# A minibinder on the helices and loops of a DUF4913 domain

The target is a DUF4913 domain-containing protein from Micrococcaceae, and the starting design is a 70-residue minibinder that meets it mainly through two helices.

Target sequence: MSEEFGDAFGDEEVQPAERGHGHAGREPELVYSSAVEFFSELLAQSYVREVNEGAAYAWCPEWYKHPEALIRMEATWRAWEHLRLEPALGISTWWLNHADPHMRVLMDKEGPFKKCAYDGHKTPALDRTALPHKTPEAGIFD

Starting design: RRRRRLSGMTAAEKNIATLAYFEENGIDDEEALDKLYAVAVNPSDDEAEDEFLDELEENGYDELYDALTQ

Co-folded model of the target and the binder:
């Protein structure tokens, strides 16, 4: 006498849980809503540098109009969101491995802000020099 | 319209895709770029995203629209 309903493990259909969206698949709630907010509220307040006008560093007040800067700032922000949760070494790791390296590249006088001024973005978005490239043929690596 | 979620690309990926499309096709559309930047400033703002996608549709940037919404 077998009772199919007696298999408790087989009878209870879990509602379609978000596969890969459980706690392990979800990010902790973010403190900032964008890289722009993160920069304005935290990172900009942390760097006291003289920029442009013959200074050692360059910066663009509309940095988010530069794709490289936006990529680097998004990476820096998301790394902060993760590393802030590690209480002993998290923030130090973030500074040394993420914030300083990215900011060093961005503030370089020969970097992406080279042609910008203290008062605004001077590099037209469409006046850029992308690296040349050719798309590999499909299957070339088979 | 809110169902037209962008493809899960980051703000930077959308920026690069849009700029590459515009450069490749010789497009100089500052209004579309301003709406793209508004999405980057507040990526959780569904209204900014809708306005950007609407701008792409109005201008017939179909390949870009499809790439961003796939």
């Amino acid at each position: 006498m077998s009772e199919e309903f007696g298999d408790a493990f087989g009878d209870e259909e879990v509602q379609p849980a978000e596969r890969g969206h459980g706690h392990a698949g979800r990010e902790p709630e973010l403190v900032y809503s964008s890289a722009v907010e993160f920069f304005s509220e935290l990172l900009a307040q942390s760097y006291v540098r003289e920029v442009n006008e013959g200074a050692a560093y360059a910066w663009c007040p509309e940095w988010y109009k530069h794709p490289e800067a936006l990529i680097r700032m998004e990476a820096t922000w998301r790394a902060w969101e993760h590393l802030r949760l590690e209480p002993a070494l998290g923030i130090s790791t973030w500074w040394l491995n993420h914030a300083d390296p990215h900011m060093r590249v961005l503030m370089d006088k020969e970097g992406p802000f080279k042609k910008c001024a203290y008062d605004g973005h001077k590099t037209p978005a469409l006046d850029r020099t992308a690296l040349p490239h050719k798309t590999p043929e499909a299957g070339i690596f088979d | 319209r809110r169902r037209r979620r962008l493809s899960g690309m980051t703000a930077a990926e959308k920026n690069i895709a849009t700029l590459a499309y515009f450069e490749e096709n010789g497009i100089d559309d500052e209004e579309a770029l301003d709406k793209l930047y508004a999405v980057a400033v507040n990526p959780s703002d569904d209204e900014a995203e809708d306005e950007f996608l609407d701008e792409l549709e109005e201008n017939g940037y179909d390949e870009l629209y499809d790439a961003l919404t796939q």

Every structure and outcome here is a computed prediction, with no experiment to confirm it.

Binder helix 1 lays A12, N15, I16 and L19 across a hydrophobic patch formed by target P67, L70 and I71. The backbone of binder A12 hydrogen-bonds to target E74, while binder L19 and E23 reach target R128. On helix 2, binder Y37 rests against target K65 and V41 against V36, and the binder's P43 sits on target S34 just beyond. Each design is compared with the incumbent, the best so far, and all mutations are in the binder.

## The rim of the interface

Would P43V be a gain or a loss for predicted binding? A loss. The proline lies against target S34, whereas the valine design has no reliable placement. Branching close to the backbone may suit this loop poorly, though the contacts cannot confirm that.

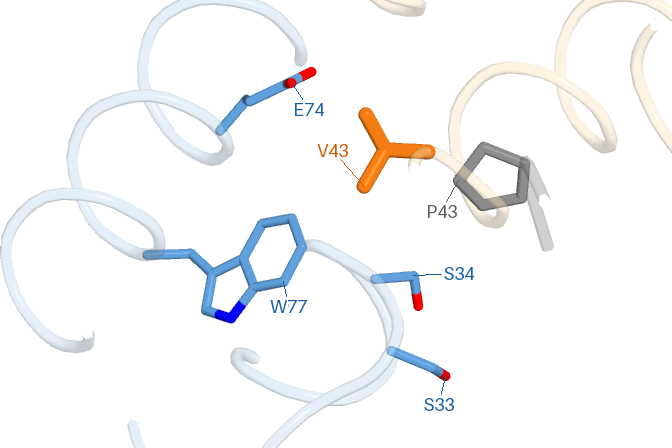
P43V beside target S33, S34, E74 and W77, with the old side chain gray, the new one orange and target residues blue. These views use one predicted model apiece and draw its polar contacts as dashes; the text follows the consensus of the predictions, so the two can differ.

Does L19W+D28E weaken or strengthen predicted binding? Neither; it holds about steady, and the start remains the incumbent. Binder L19 covers target P67 and bonds through backbone to R128, while D28 has no lasting partner. The new design's position is uncertain, so the tie says little about how a tryptophan fits.

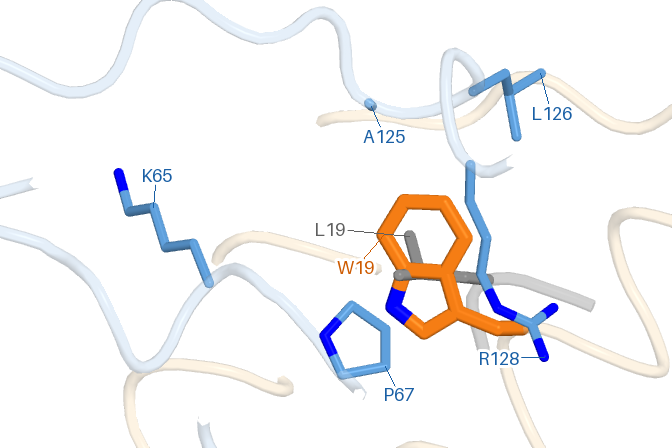
L19W among target K65, P67, A125, L126 and R128.

## The two helices and the hydrophobic patch

Would you keep N15L+A20N or drop it? Keep it; predicted binding improves, and this becomes the incumbent. Binder N15 touches only target L70, but leucine reaches P67 too. Position 20 gives up a glancing contact with target R128. A nonpolar side chain on a nonpolar patch is the likelier benefit, although the mutations are not tested apart.

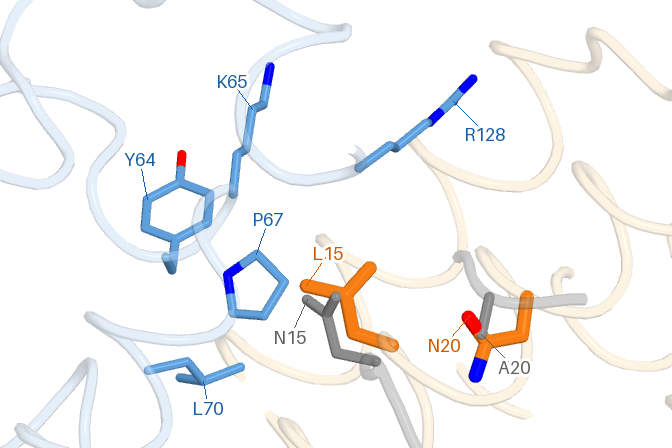
N15L+A20N with target Y64, K65, P67, L70 and R128.

Is A12I+Y37E a predicted gain or a loss? A large loss, with no dependable pose. Binder A12 sits close against target L70 and I71, and Y37 now lies on Y64 and K65. Isoleucine may crowd the first site, and glutamate offers the second no ring to pack with. Either could be responsible.

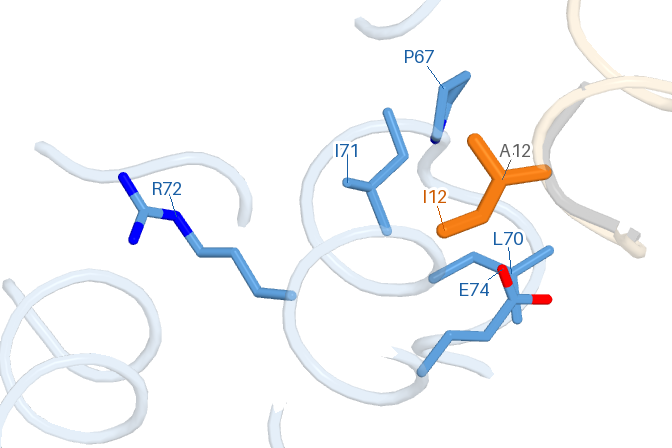
A12I, laid onto the earlier design's pose, near target L70, I71 and E74.

Should we expect A12Q+E23R to weaken or strengthen binding? Weaken it, and the binder's placement becomes unclear. Glutamine again adds bulk where alanine fits against target L70 and I71. Binder E23 only grazes target R128 in this incumbent, but an arginine there could bring like charges together.

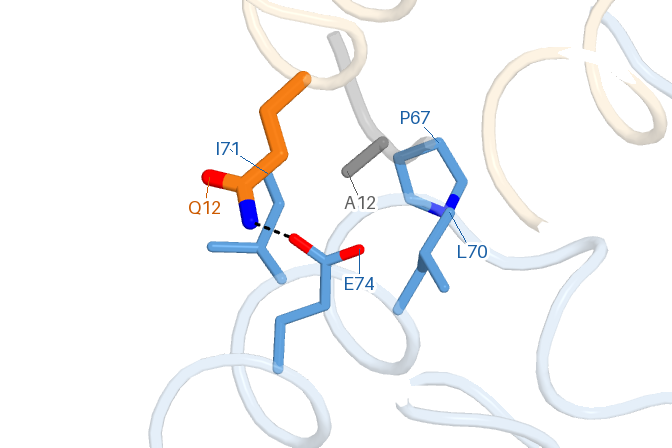
A12Q beside target P67, L70, I71 and E74.

Is I16A+L19R one to keep or to drop? Drop it; modelled binding suffers. Binder I16 leans on target I71, and L19 on P67 and R128, while the new design yields no trustworthy pose. Arginine puts a positive charge near target R128, a plausible cost, but the pair does not tell us what alanine contributes.

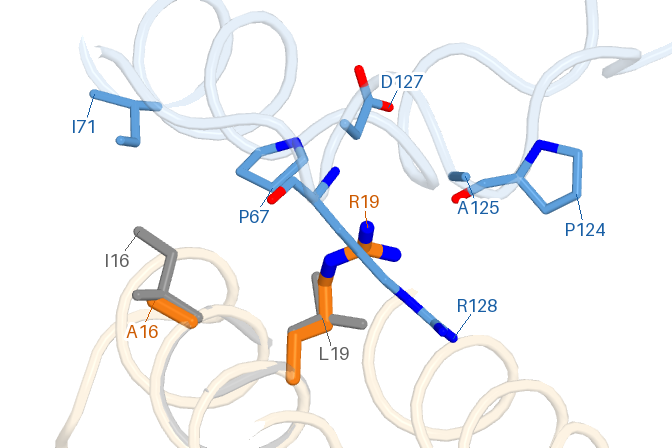
I16A+L19R, laid onto the earlier design's pose, near target P67, I71 and R128.

Would Y37I+V41Q bring a gain or a loss in computed binding? A loss. Isoleucine at 37 retains target Y64 but misses K65, and glutamine at 41 retains V36 but misses Y64. Helix 2 thus covers less of the target, which probably explains the decline.

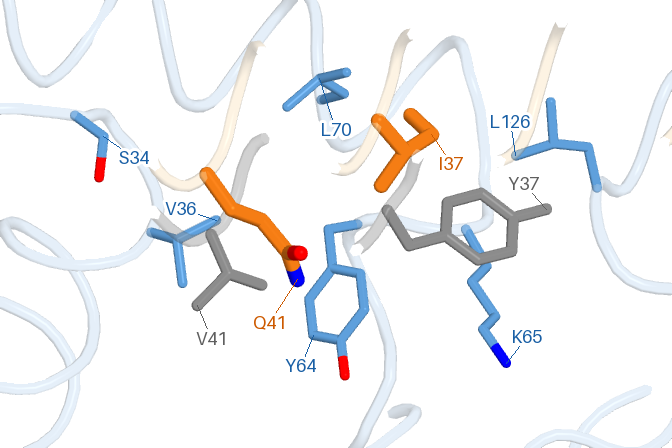
Y37I+V41Q facing target V36, Y64 and K65.

Does E13W weaken or strengthen the predicted interaction? Neither, and the incumbent stays. Position 13 has no steady partner as glutamate or as tryptophan, so the large ring finds nothing to cover. The backbone hydrogen bonds from binder A11 and A12 to target E74 disappear at little apparent cost.

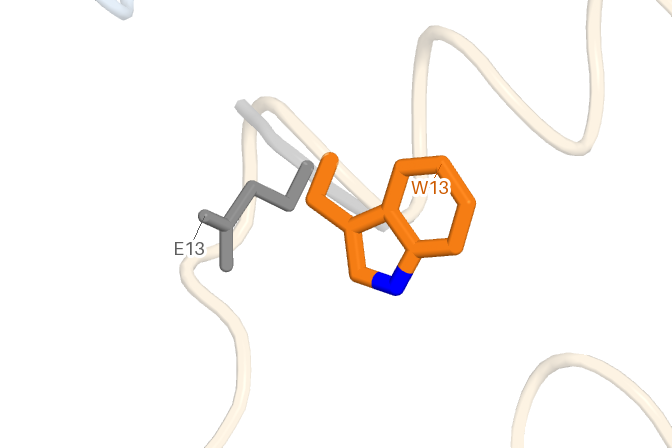
E13W, with no target residue close enough to be drawn.

Would you keep I16A+V41A or drop it? Keep it; binding is predicted to improve, giving a new incumbent. The binder shifts, position 16 moves from target I71 to P67, and position 41 leaves V36 while holding Y64. Binder L15 gains target K65, N20 hydrogen-bonds to R128, and E23 reaches L126, although the backbone bonds to E74 and the contact of P43 with S34 go.

Smaller side chains may let the helices settle differently. I16A has now appeared in both a losing and a winning pair, so its effect cannot be read apart from its companion.

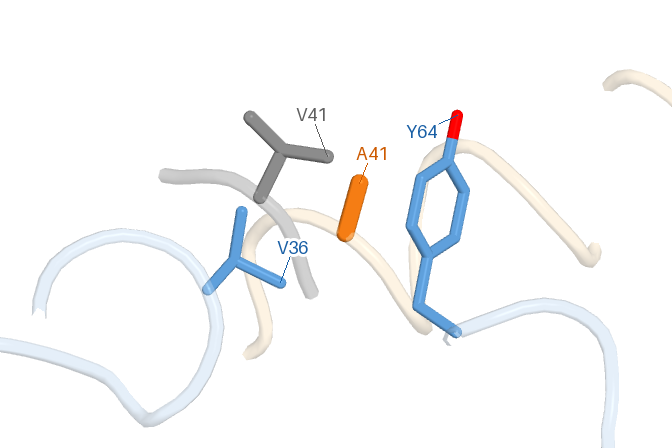
V41A next to target V36 and Y64.

## The R128 loop and the Y64 surface

Is E23D a gain or a loss for modelled binding? A loss. Glutamate lies on target L126, forms a salt bridge with R128 and hydrogen-bonds to its backbone. Aspartate has the same charge but is one carbon shorter, and it merely brushes the loop. Binder L19 and N20 also lose target R128, with N20 turning to T129. Reach seems to matter in this pose.

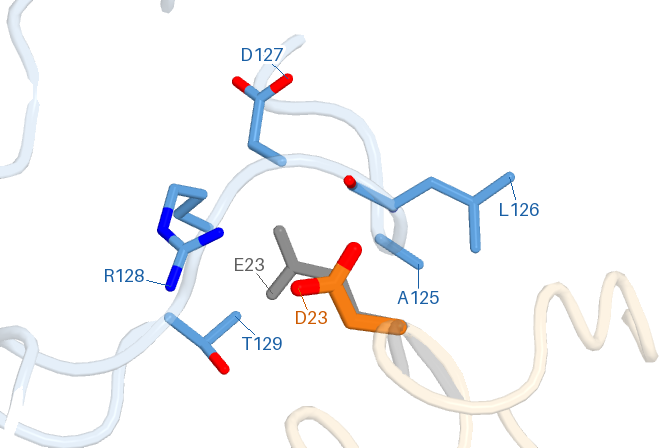
E23D near target L126, D127, R128 and T129, with the old binder laid onto the new pose.

Does L19I weaken or strengthen predicted binding? It weakens it sharply. Isoleucine keeps target P67 but loses R128, and the binder shifts. Its A12, L15 and A16 lose target L70, K65 and P67 respectively, a cost that renewed backbone bonds to E74 and a contact from binder E30 to A125 do not offset. The two side chains are isomers, so shape is the likely cause: isoleucine branches nearer the backbone.

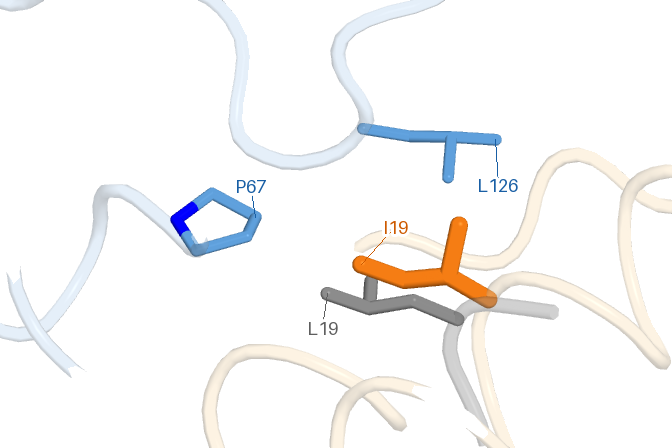
L19I near target P67 and L126, with the old binder laid onto the new pose.

Should A40Y+P43M be kept or dropped? Kept; computed binding improves, and it takes over as incumbent. Binder A40 hardly reaches target V36, Y64 and L70, whereas tyrosine packs against all of them and W63. Methionine at 43 only skims target S34, as proline did. The pose adjusts, bringing binder L15 and A16 onto target L70, with L15 leaving K65 and P67. Filling a hydrophobic hollow with the ring is the probable benefit, though A40Y is not tested alone.

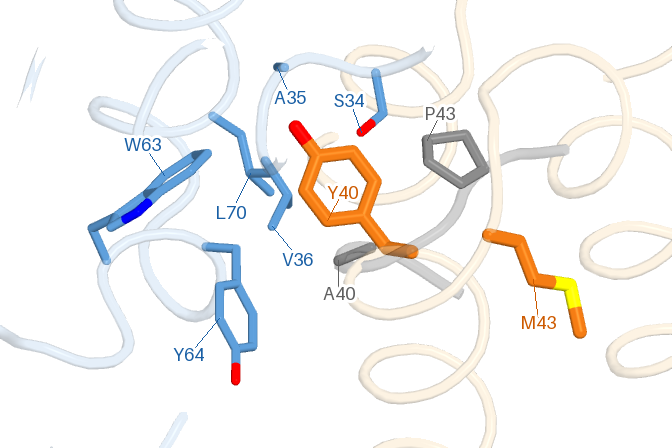
A40Y+P43M with target S34, V36, W63, Y64 and L70.

## Along helix 1 and the loop after helix 2

Would L15I+S44Y be a predicted gain or a loss? A heavy loss, leaving no credible pose. Binder L15 rests on target L70, and S44 on S33. Isoleucine may fit the helix contact badly, or tyrosine may be too bulky for the loop; this design cannot separate them.

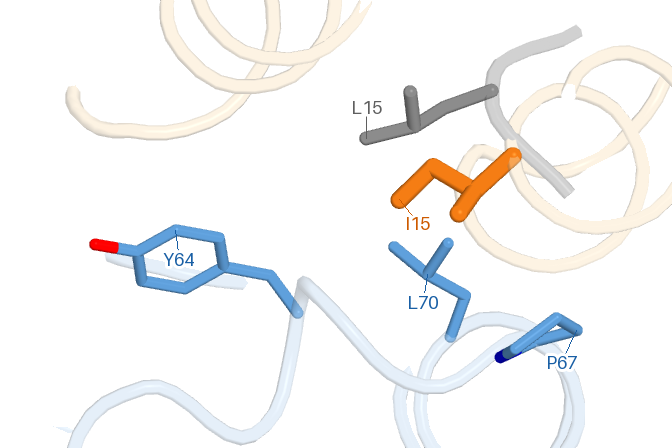
L15I, laid onto the earlier design's pose, beside target Y64, P67 and L70.

Is A12S expected to weaken or strengthen binding? Strengthen it, and it becomes the incumbent. Serine preserves alanine's packing on target L70 and E74 and adds a hydrogen bond to E74. Binder D45 also gains target S34. The hydroxyl appears to give the carboxylate a partner while staying small enough for the site.

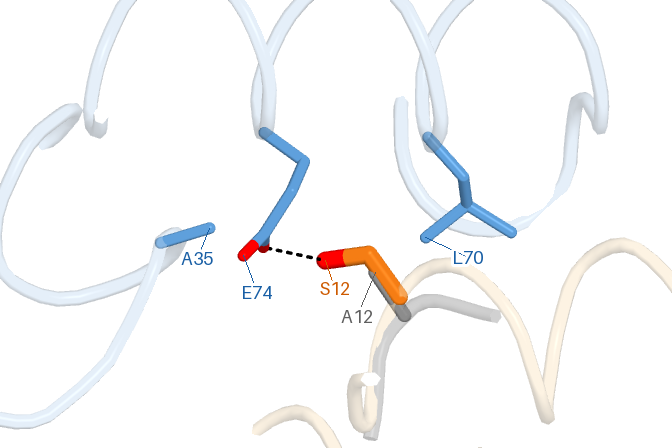
A12S beside target A35, L70 and E74.

Would you keep L15M+E23D or drop it? Either way; predicted binding hardly moves, so the incumbent stands. Methionine covers target L70 as leucine does, though binder S12 slips off that residue. Aspartate again forfeits the salt bridge with target R128. Perhaps the bridge matters less in this pose, or methionine compensates; the contacts leave it open.

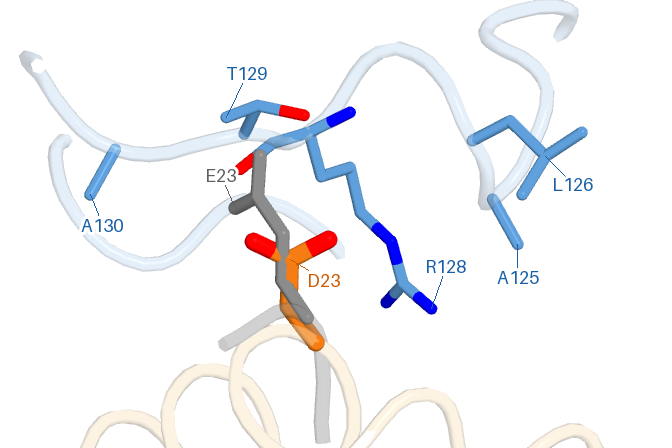
E23D near target A125, L126, R128, T129 and A130.

Does L19E+D45S give a gain or a loss in predicted binding? A large loss, with the pose unresolved. Binder L19 lies on target K65 and P67 and bonds through backbone to R128. Binder D45 pairs backbones with target S33, touches S34 and W77, and forms a salt bridge with R78, despite the like charge of E74 nearby. Both mutations disturb well-connected positions.

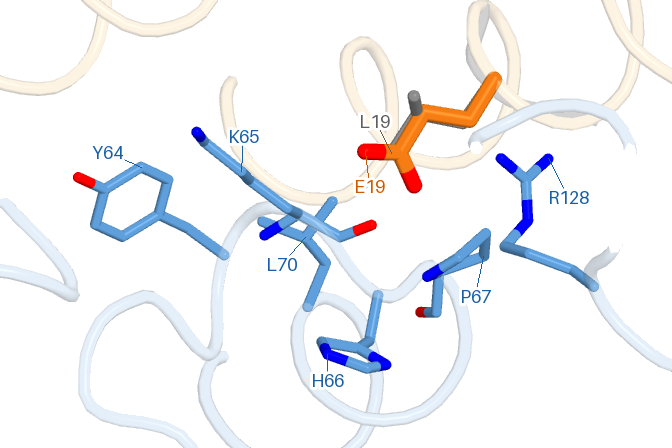
L19E, laid onto the earlier design's pose, near target K65, P67 and R128.

Does R4H+S12Y weaken or strengthen modelled binding? It weakens it greatly, and no clear placement emerges. Binder R4 has no regular partner, while S12 fits closely against target L70 and E74. Suspicion falls on the tyrosine, since every design with a bulky residue at 12 has lost, though always alongside another mutation.

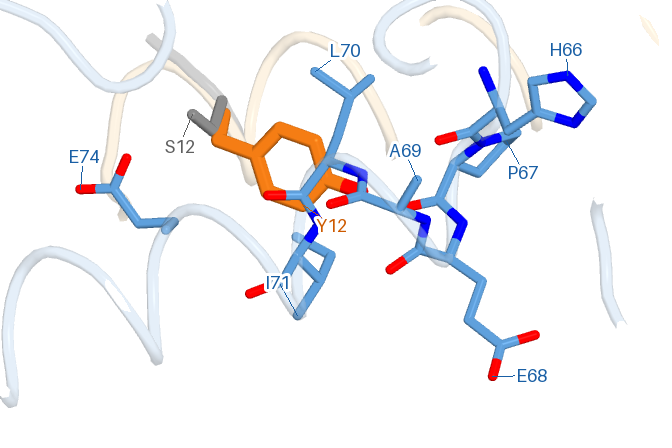
S12Y, laid onto the earlier design's pose, among target P67, L70, I71 and E74.

Would you keep L19E on its own, or drop it? Drop it; predicted binding suffers badly, again without a settled pose. This mutation is therefore damaging even without D45S, whose own effect remains unknown. Target K65 and R128 might seem to invite an acid, but leucine's nonpolar cover over P67 is probably worth more.

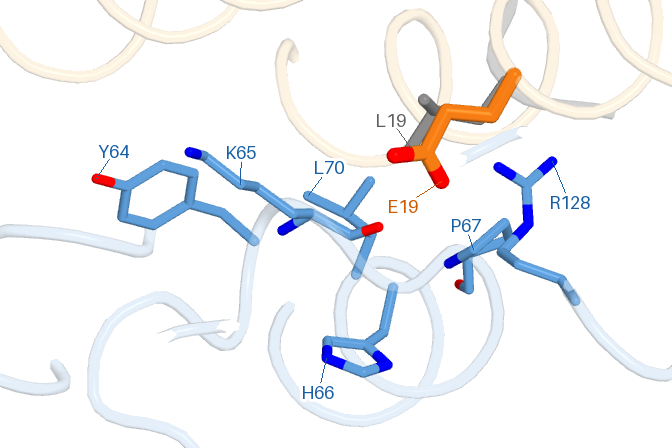
L19E alone, laid onto the earlier design's pose, near target K65, P67 and R128.

Is T10L+A16Y a gain or a loss in computed binding? A large loss. Position 10 touches target E74 with either side chain. Alanine at 16 nestles among target P67, L70 and I71, while tyrosine loses L70 and the binder shifts. Backbone bonds to target E74 return, but binder E13, L19 and N20 come off I71, K65 and P67 respectively. The ring may be wedging helix 1 out of position.

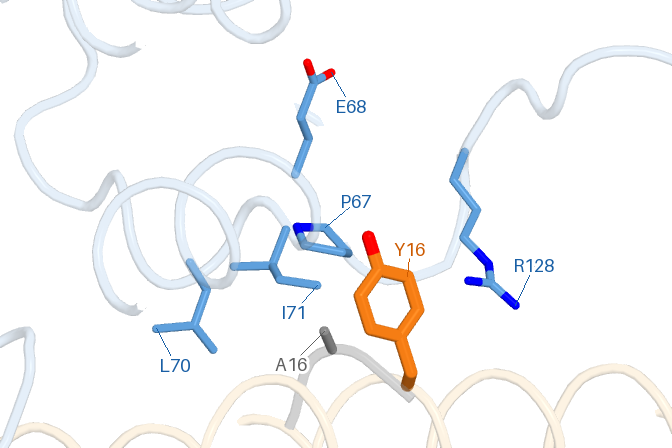
A16Y with target P67, E68, L70, I71 and R128.

## The whole interface

The best design is the incumbent established by A12S, carrying A12S+N15L+I16A+A20N+A40Y+V41A+P43M. It is predicted to bind far better than the start, with a confidently modelled interface.

Final design: RRRRRLSGMTASEKLAATLNYFEENGIDDEEALDKLYAVYANMSDDEAEDEFLDELEENGYDELYDALTQ

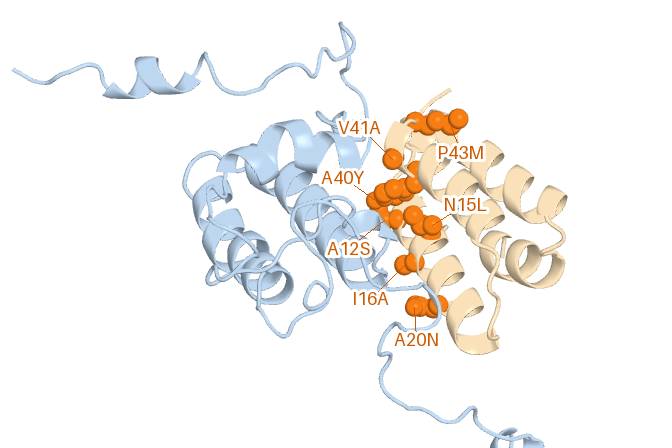
The final complex, with the target pale blue, the binder pale orange and the side chains that differ from the start as orange spheres.

The predictions favor a binder whose helix 1 lies close against target P67, L70 and I71. That means small residues at binder 12 and 16, with serine at 12 bonding to target E74, and leucine or perhaps methionine at 15. Leucine is the best-supported choice at 19, over target P67. Glutamate at 23 reaches target R128 where aspartate falls short, though the value of that bridge varies between designs.

On helix 2, the favored design has tyrosine at 40 against target V36, W63, Y64 and L70, tyrosine at 37 on Y64 and K65, and alanine at 41. Binder D45 adds a salt bridge to target R78, whose worth is not tested separately.

The clearest things to avoid are isoleucine or glutamate at binder 19 and valine at 43. Designs with paired mutations also argue, less directly, against bulk at 12, a large ring at 16, arginine at 19 and replacing the tyrosine at 37.